# An antibody Fv against a bacterial DUF2007 domain-containing protein

The starting design is an antibody Fv whose heavy chain (HC) and light chain (LC) sit against the strands and neighbouring loops of a bacterial DUF2007 domain-containing protein. Nothing here is measured; every structure and outcome is a prediction.

Target: MENFERIIKLENEIEAQLVGSILEERGIPHFIRTFHDTAYDGLIQVVEGWGEVLAPSEYKDTIISIVEDVRQNRDEN

Starting design: VH: QVQLVQSGAEVQKPGASVKVSCKASGYTFTRRIINWVRQATGQGLEWMGWMNPQNGQTGYAQKFQGRVTLTRNTSISTAYMELTSLRSEDTAVYYCATEDPRLPGGSLAAYYWGQGTLVTVSS VL: DIQLTQSPSSLSASVGDSVTITCRASQGINDDFAWYQQRPGKVPEVLIYAADNLQSGVPSRFSGSGSGTDFTLTISSLQPEDVATYYCQKSEGLRLTFGQGTRLEIK

In silico complex, binder last:
């Protein structure tokens, strides 16, 4: 089993859900980690982003491309 | 209040298998990695592997590859560790542990620990 | 797998002493490093995460430092309640590695 590494930060829950759905559909091994628990943590928490994707390094470029495509489609609309 | 509650102590014979459960509460079970760590009496901590409850994917320490299987049942927020072909040197306390993804820097430290499950392997 | 080597393996010191425990990784350059305290009969507890962040409720006499392959835990002004075994731990992706432990006793 290859080791998972940190690939890219995610900006919000909607982005994470879209990216996660694409990764699952393509059968790409992944773990999407969120920095926000379902319990309310307060509005002043300092975070580097909303969450992150971890995956085997062989999928790094593919995952970055998927995230960038998701962001581009949002920006073009 | 994250809590991990493990099944009770086990006694097994060499060559048998053991399956330890770890029930999680106080957080969304599928959003955090579960680690398994063991500790023989008077000895250090040994990482056994991780399990992603979202999809059941796992990674194992090389020492345990082929003998350990980590699984879960998401409907009851429970993780499992099964160790096969037991030997006397597998006698240890077995812990499940999970992360706190809100720690600065996104630390993956094993932050919350179960109470431990003693597994004794003897003839 | 990455190996972590702690020094010393055991240590005996007096109340009020300053003690230092080191941890060396066989490889790796990230700072996802943690220090744990395990008091006799208890489960391990995080003292320090991300190399130098003190866990809430941990006394300020504990400090962590280091980067790359060399990391240090310092206990200034040792107290009787600091009797424990201390472990370093490095994360590489999702894989964890623990040091062999340093047993601290009071003379």
């Amino acid at each position: 089993m290859e080791n998972f590494e940190r690939i890219i930060k995610l900006e919000n829950e909607i982005e994470a859900q879209l990216v996660g759905s694409i990764l699952e559909e393509r059968g790409i091994p992944h773990f999407i980690r969120t920095f926000h628990d379902t319990a309310y943590d307060g509005l002043i928490q300092v975070v580097e982003g909303w969450g992150e994707v971890l995956a085997p390094s062989e999928y790094k470029d593919t995952i970055i491309s998927i995230v960038e495509d998701v962001r581009q489609n949002r920006d073009e609309n | 209040q994250v809590q991990l509650v493990q099944s009770g102590a086990e006694v097994q014979k060499p060559g048998a298998s053991v399956k330890v459960s770890c029930k999680a509460s106080g957080y969304t079970f599928t959003r955090r990695i579960i680690n398994w760590v063991r500790q023989a009496t008077g000895q250090g901590l040994e990482w056994m592997g991780w399990m992603n409850p979202q999809n059941g994917q796992t990674g194992y320490a090389q020492k345990f590859q082929g003998r350990v299987t980590l699984t879960r049942n998401t409907s009851i927020s429970t993780a499992y560790m099964e160790l096969t072909s037991l030997r006397s040197e597998d006698t240890a306390v077995y812990y499940c542990a999970t992360e706190d993804p809100r720690l600065p820097g996104g630390s993956l430290a094993a932050y919350y620990w179960g109470q431990g499950t003693l597994v004794t392997v003897s003839s | 797998d990455i190996q972590l080597t702690q020094s010393p393996s055991s240590l005996s010191a007096s109340v009020g002493d300053s003690v230092t425990i080191t941890c060396r990784a066989s490889q790796g350059i990230n700072d996802d490093f943690a220090w744990y305290q395990q008091r006799p009969g208890k489960v391990p507890e995080v003292l320090i995460y991300a190399a130098d962040n003190l866990q809430s409720g941990v006394p300020s006499r504990f400090s962590g430092s280091g980067s790359g392959t060399d990391f240090t835990l310092t206990i200034s002004s040792l107290q009787p309640e600091d009797v424990a075994t201390y472990y370093c731990q490095k994360s590489e992706g999702l894989r964890l590695t623990f040091g062999q432990g340093t047993r601290l006793e009071i003379k």

Numbering is sequential along each chain, without an antibody scheme. Binder residues carry HC or LC, and unlabelled residues belong to the target.

HC Ile33, HC Asn52 and HC Gln54 gather around Phe31, while HC Trp50 and LC Leu94 meet Phe4. Salt bridges join HC Arg32 to Asp37, HC Glu99 to Arg33, HC Arg102 to Asp41 and LC Asp32 to Arg6.

## Phe31 and the CDR-H3 loop

The first variant combines HC I33L and HC N52L. Both original residues rest on Phe31, and HC Asn52 also hydrogen-bonds to the His30 backbone. With these replacements, the binder is predicted to hold the target less firmly. No reliable pose emerges, though leucine's inability to form that side-chain hydrogen bond may contribute.

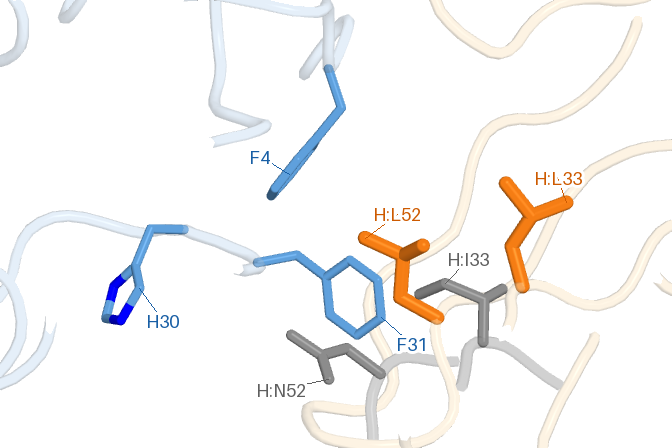
HC N52L and HC I33L near Phe4, His30 and Phe31, with old side chains gray, new ones orange and target residues blue. In every panel, a dashed line is a polar contact in that particular model; some don't hold up in repeat predictions, and the text doesn't count them.

HC I33F enlarges a Phe31 contact, while HC G106R replaces a glycine whose backbone bonds to Arg6 and Arg33. For predicted binding, the pair is strongly detrimental. The variant cannot be placed with confidence, so crowding is only a guess.

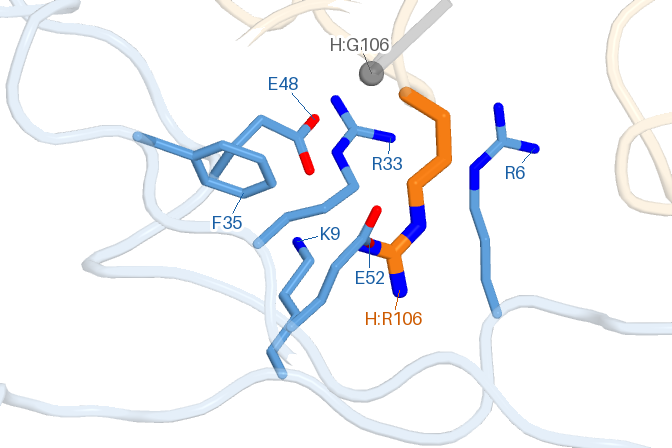
HC G106R near Arg6, Arg33, Phe35 and Glu52.

HC P104L, HC G106K and HC L108F alter a proline without a lasting contact, that same glycine, and a leucine lying against Arg6 and Arg33. Predicted affinity rises, and this variant becomes the current lead. In a shifted pose, HC Leu104 meets Phe35, HC Phe108 covers Arg6 and Leu54, and HC Lys106 only grazes the target. HC Arg31 gains a bond to the His36 backbone. Added nonpolar contact plausibly outweighs the lost backbone bonds to Arg6 and Arg33.

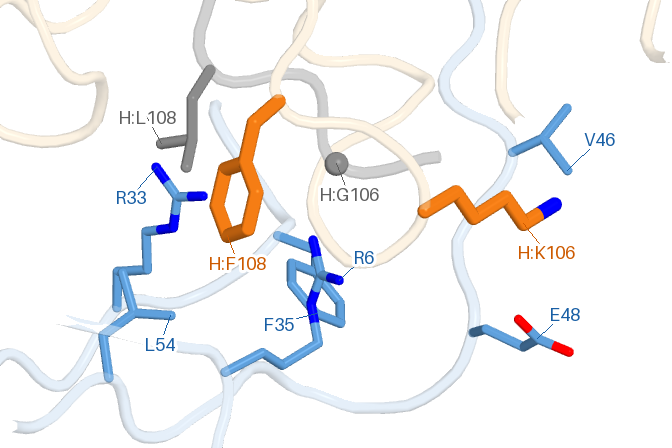
HC L108F and HC G106K near Arg6, Arg33, Val46 and Leu54.

## CDR-H1 and the Phe35 to Asp41 loop

HC G26N replaces a glycine skimming Ala39 to Asp41, and HC L104I changes the Phe35 contact. Built from the current lead, this variant is modelled as neither stronger nor weaker, and is not kept. HC Asn26 remains peripheral, and HC Ile104 touches Phe35 and Arg33, suggesting that either aliphatic shape fits.

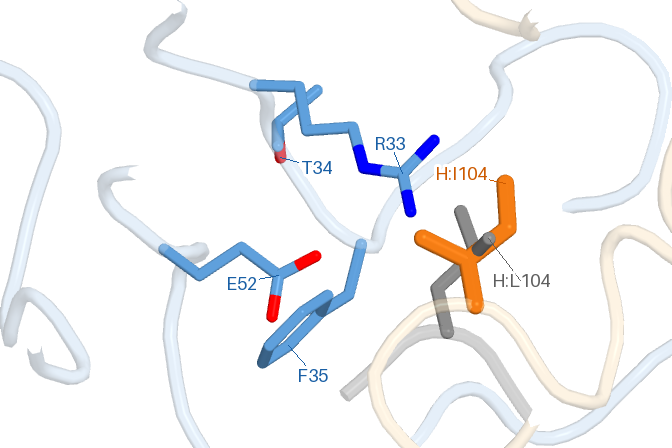
HC L104I near Arg33, Thr34 and Phe35.

HC T28Y, HC N55H and HC F108Y change, respectively, a hydrogen-bond partner of Asp37, a faint His30 contact and the ring over Arg6 and Leu54. Predicted binding is impaired. HC Tyr108 adds hydrogen bonds to Arg6 and Glu52, but HC Tyr28 trades Asp37 for packing against Thr38, and HC His55 finds no stable partner. The new bonds may not repay those lost.

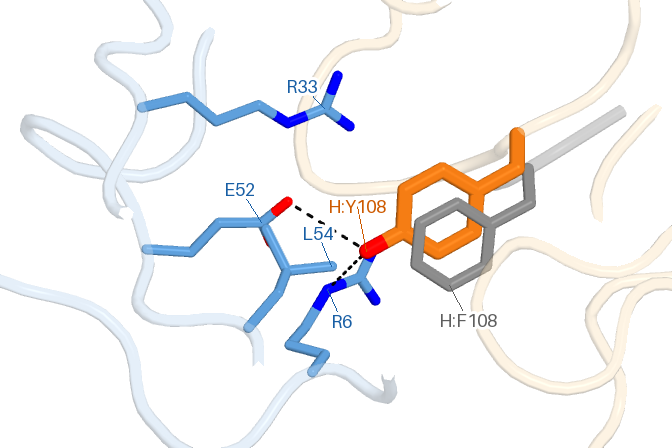
HC F108Y near Arg6, Glu52 and Leu54.

HC Y27D, HC Q54L and LC R95Y replace a tyrosine brushing the Asp37 loop, a glutamine on Phe31 and an arginine on Asn3. The change leaves computed affinity about the same, and the current lead stands. HC Asp27 meets Tyr40 but nears the like-charged Asp37, HC Leu54 keeps Phe31, and LC Tyr95 rests on Met1. New CDR-H3 contacts with Val46 may offset the repulsion.

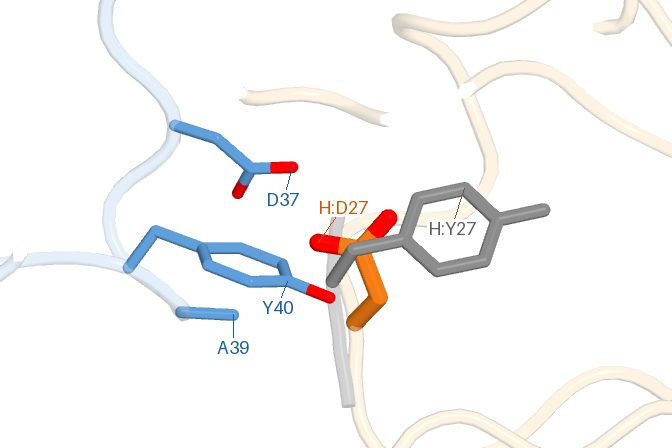
HC Y27D near Asp37, Ala39 and Tyr40.

## Contacts of CDR-H2 and CDR-H3

HC N55K and HC P101S replace an asparagine grazing His30 and a proline that, in the current lead, lies against Tyr40. With both, the binder is predicted to hold the target more firmly, and they are carried forward. HC Lys55 forms a salt bridge with Glu24 on a helix, HC Gln54 regains its starting bond to the Ile32 backbone, and HC Ser101 scarcely reaches Asp41. The charge pair is the likelier cause, although neither replacement is tested alone.

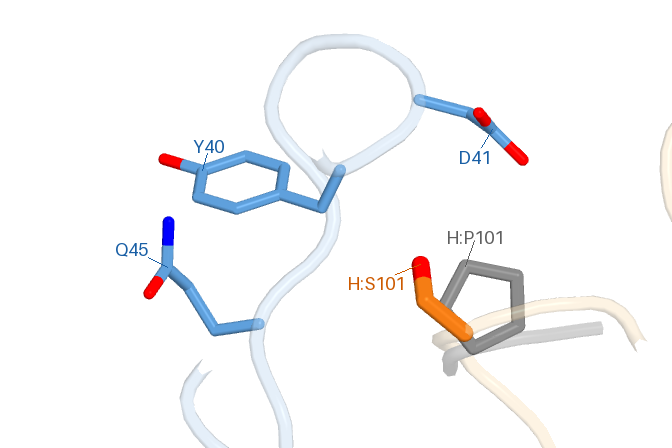
HC P101S near Tyr40, Asp41 and Gln45.

HC S101G, HC L104F and LC G93N alter that serine beside Asp41, the leucine on Phe35 and a glycine skirting Asn3 to Glu5. As far as modelled binding goes, the set is detrimental. The HC Gly101 backbone bonds to Asp41, HC Phe104 spans Arg33, Phe35 and Asp37, and LC Asn93 takes over Asn3 from LC Arg95. These mostly added contacts do not explain the decline.

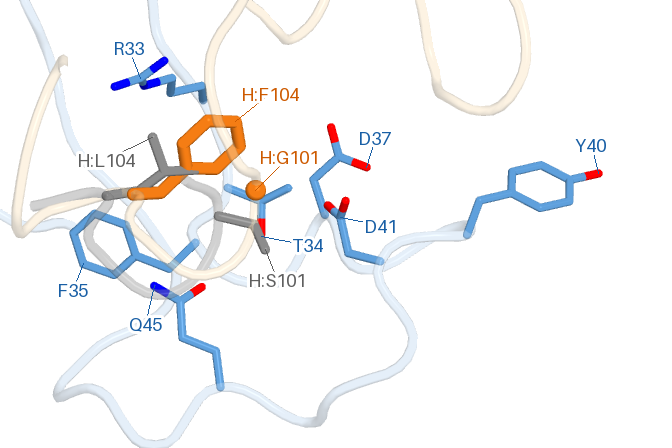
HC L104F and HC S101G near Arg33, Phe35, Asp37 and Asp41.

HC N52S shortens a Phe31 contact, alongside HC G105S and LC E92M, whose original residues lightly touch the Arg6 and Phe35 region and Asn3, respectively. Predicted affinity falls relative to the current lead. The Fv docks differently, with LC Met92 on Ser65 and the new serines near Leu18 and Arg26, so the replacements may undermine the earlier arrangement.

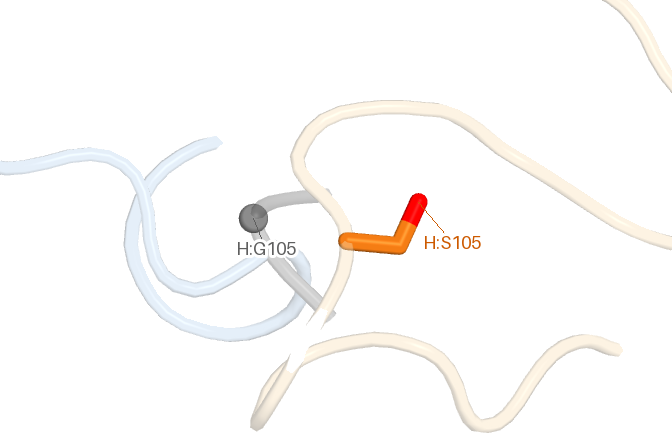
HC G105S, with the old binder laid onto the new pose and no target residue close enough to draw.

HC K55Y, HC E99D and HC K106G change the salt-bridge partners of Glu24 and Arg33 and a lysine grazing Arg6 and Val47. This variant is modelled as much the weaker binder. The pose shifts: HC Asp99 keeps its bridge and HC Gly106 recovers its backbone bonds, but HC Tyr55 lies on His30, and CDR-H2 loses contacts with Glu24, Phe31 and Ile32. Loosening of that loop is a plausible cause.

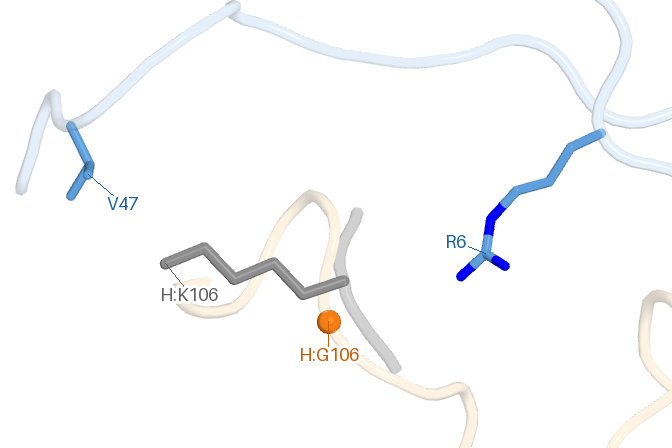
HC K106G near Arg6 and Val47.

HC Q57L replaces a glutamine that touches Phe4 and bonds to the His30 backbone, and HC E99M replaces the glutamate paired with Arg33. Computed binding is severely impaired. No dependable pose is found, but neither nonpolar side chain could keep those polar links, which may explain the loss.

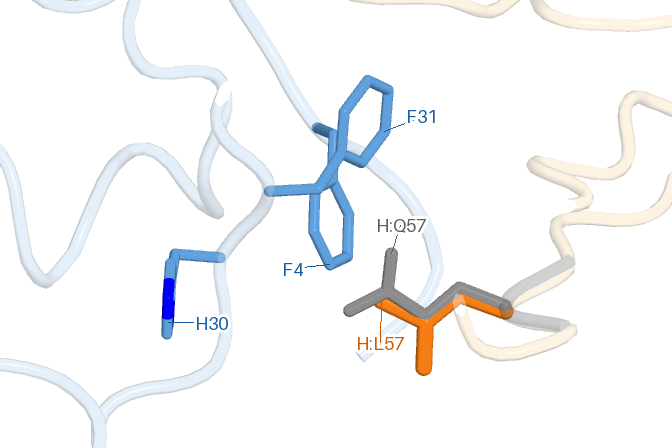
HC Q57L near Phe4, His30 and Phe31, with the variant laid onto the earlier design's pose.

HC R102M and HC Y112N alter residues with only glancing contacts to Ile44 and Asp41. The change does not appreciably alter predicted affinity and is not retained. HC Met102 settles against Leu43 and Gln45, while HC Asn112 has no consistent partner. Both positions appear peripheral in this pose.

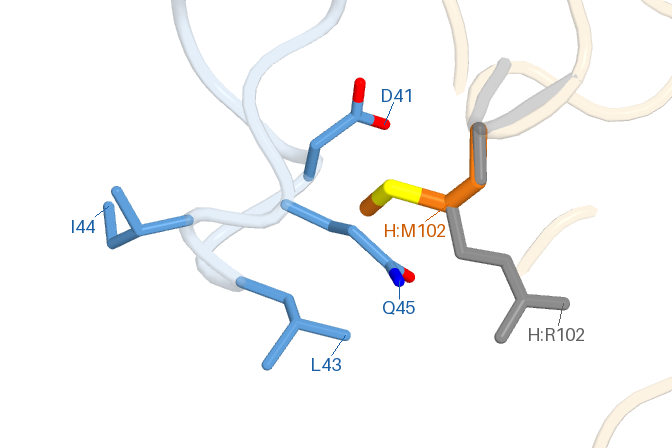
HC R102M near Leu43, Ile44 and Gln45.

## The Phe4 and Phe31 patch and its surroundings

HC N52W enlarges the asparagine on Phe31, and HC F108I removes the ring over Arg6 and Leu54. With this pair, the binder is expected to hold the target far less firmly. HC Trp52 reaches Phe31 and Arg33, but neighbouring contacts with Ile32 and Phe4 disappear, and HC Ile108 misses Leu54. One site may be overfilled and the other underfilled.

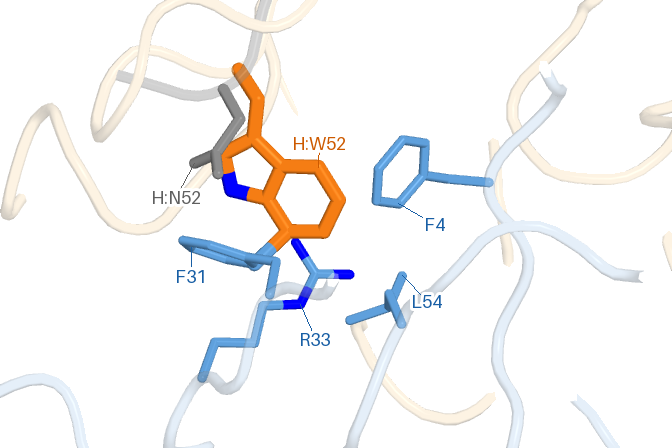
HC N52W near Phe4, Phe31, Arg33 and Leu54.

HC K55H changes the Glu24 partner, while HC S101G and HC Y112S change residues just brushing Asp41. For computed binding, the combination is highly detrimental. Its pose is uncertain, though a shorter, mostly neutral histidine would probably substitute poorly in the salt bridge.

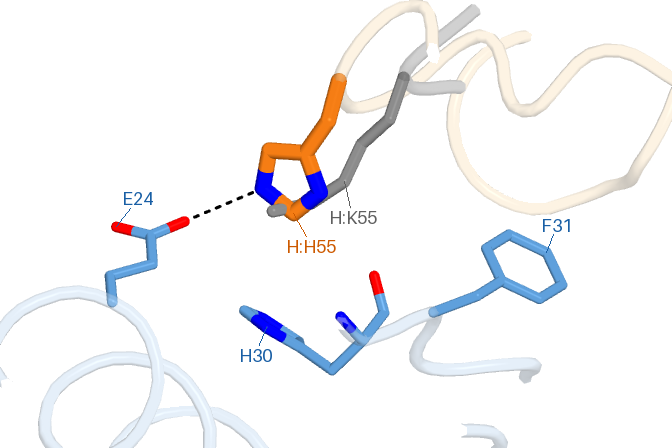
HC K55H near Glu24, His30 and Phe31.

HC Y27L replaces a marginal Asp37 contact, and LC L94Y replaces a leucine that nestles against Phe4 and Phe31 and pairs backbones with Phe4. Predicted affinity falls sharply. HC Leu27 makes no lasting contact. LC Tyr94 keeps the old contacts and adds Asn3 and Leu54, but HC Gln57 loses Phe4 and His30. The larger ring may disturb the heavy chain's share of this patch.

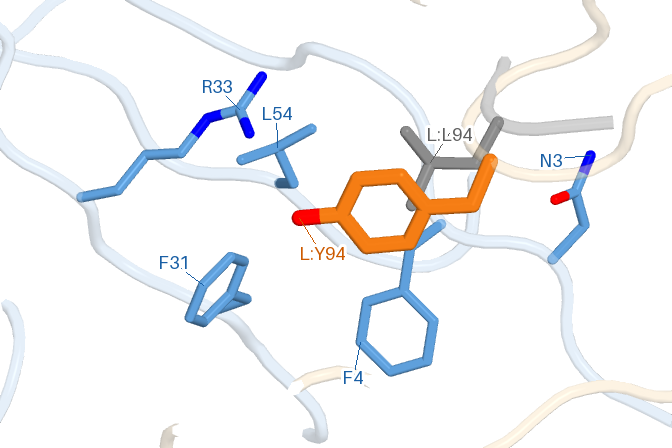
LC L94Y near Asn3, Phe4, Phe31 and Leu54.

HC R31D reverses the charge of a residue touching Thr34 and bonding to the His36 backbone, while HC S101P and HC L104P restore prolines at the contacts with Asp41 and Phe35. Modelled binding is impaired. HC Pro101 regains Tyr40, but HC Pro104 leaves Phe35 and HC Asp31 sits near Asp37. Repulsion and lost packing could both contribute.

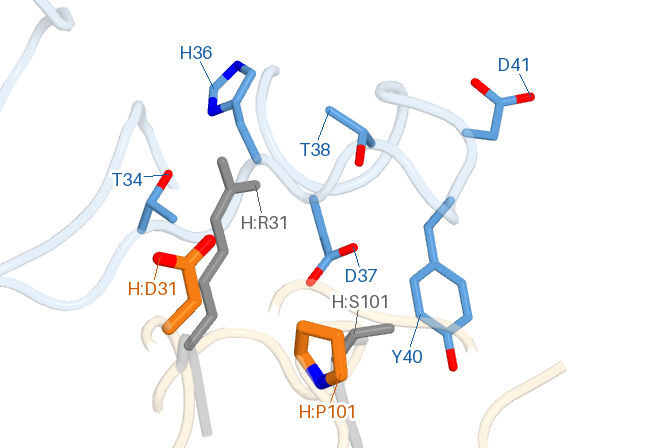
HC R31D and HC S101P near Thr34, His36, Asp37 and Tyr40.

## The whole interface

The best design carries HC N55K, HC P101S, HC P104L, HC G106K and HC L108F. It is predicted to bind far better than the start, with moderate confidence in its interface.

Final design: VH: QVQLVQSGAEVQKPGASVKVSCKASGYTFTRRIINWVRQATGQGLEWMGWMNPQKGQTGYAQKFQGRVTLTRNTSISTAYMELTSLRSEDTAVYYCATEDSRLLGKSFAAYYWGQGTLVTVSS VL: DIQLTQSPSSLSASVGDSVTITCRASQGINDDFAWYQQRPGKVPEVLIYAADNLQSGVPSRFSGSGSGTDFTLTISSLQPEDVATYYCQKSEGLRLTFGQGTRLEIK

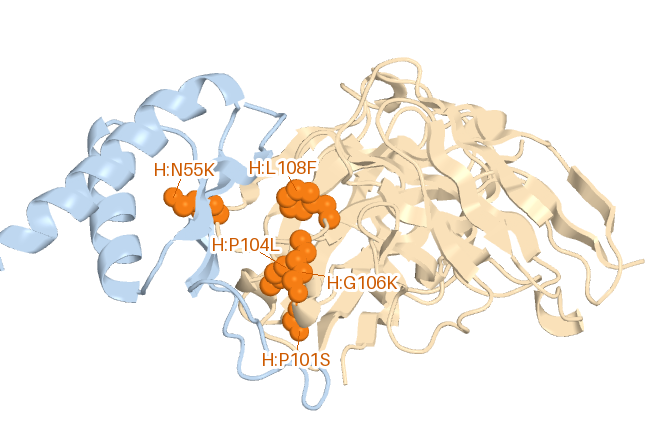
The final complex, with the target pale blue, the binder pale orange and side chains that differ from the start as orange spheres.

The predictions favor nonpolar cover for the target's exposed hydrophobic residues: leucine or isoleucine at HC 104 for Phe35, phenylalanine at HC 108 for Leu54 and nearby Arg6, and HC Ile33, HC Trp50 and LC Leu94 around Phe4 and Phe31. Around this core they favor complementary charges, with HC Lys55 facing Glu24 and HC Glu99 facing Arg33. They also favor keeping HC Asn52 against Phe31, along with the hydrogen-bonding side chains of HC Thr28, HC Arg31, HC Gln54 and HC Gln57.

They disfavor large rings at HC 52 or LC 94, an acid at HC 31, and removal of either salt bridge. Because replacements always come in groups, these individual preferences remain inferences. Extra contacts at one position often accompany weaker predicted binding when established contacts elsewhere are lost.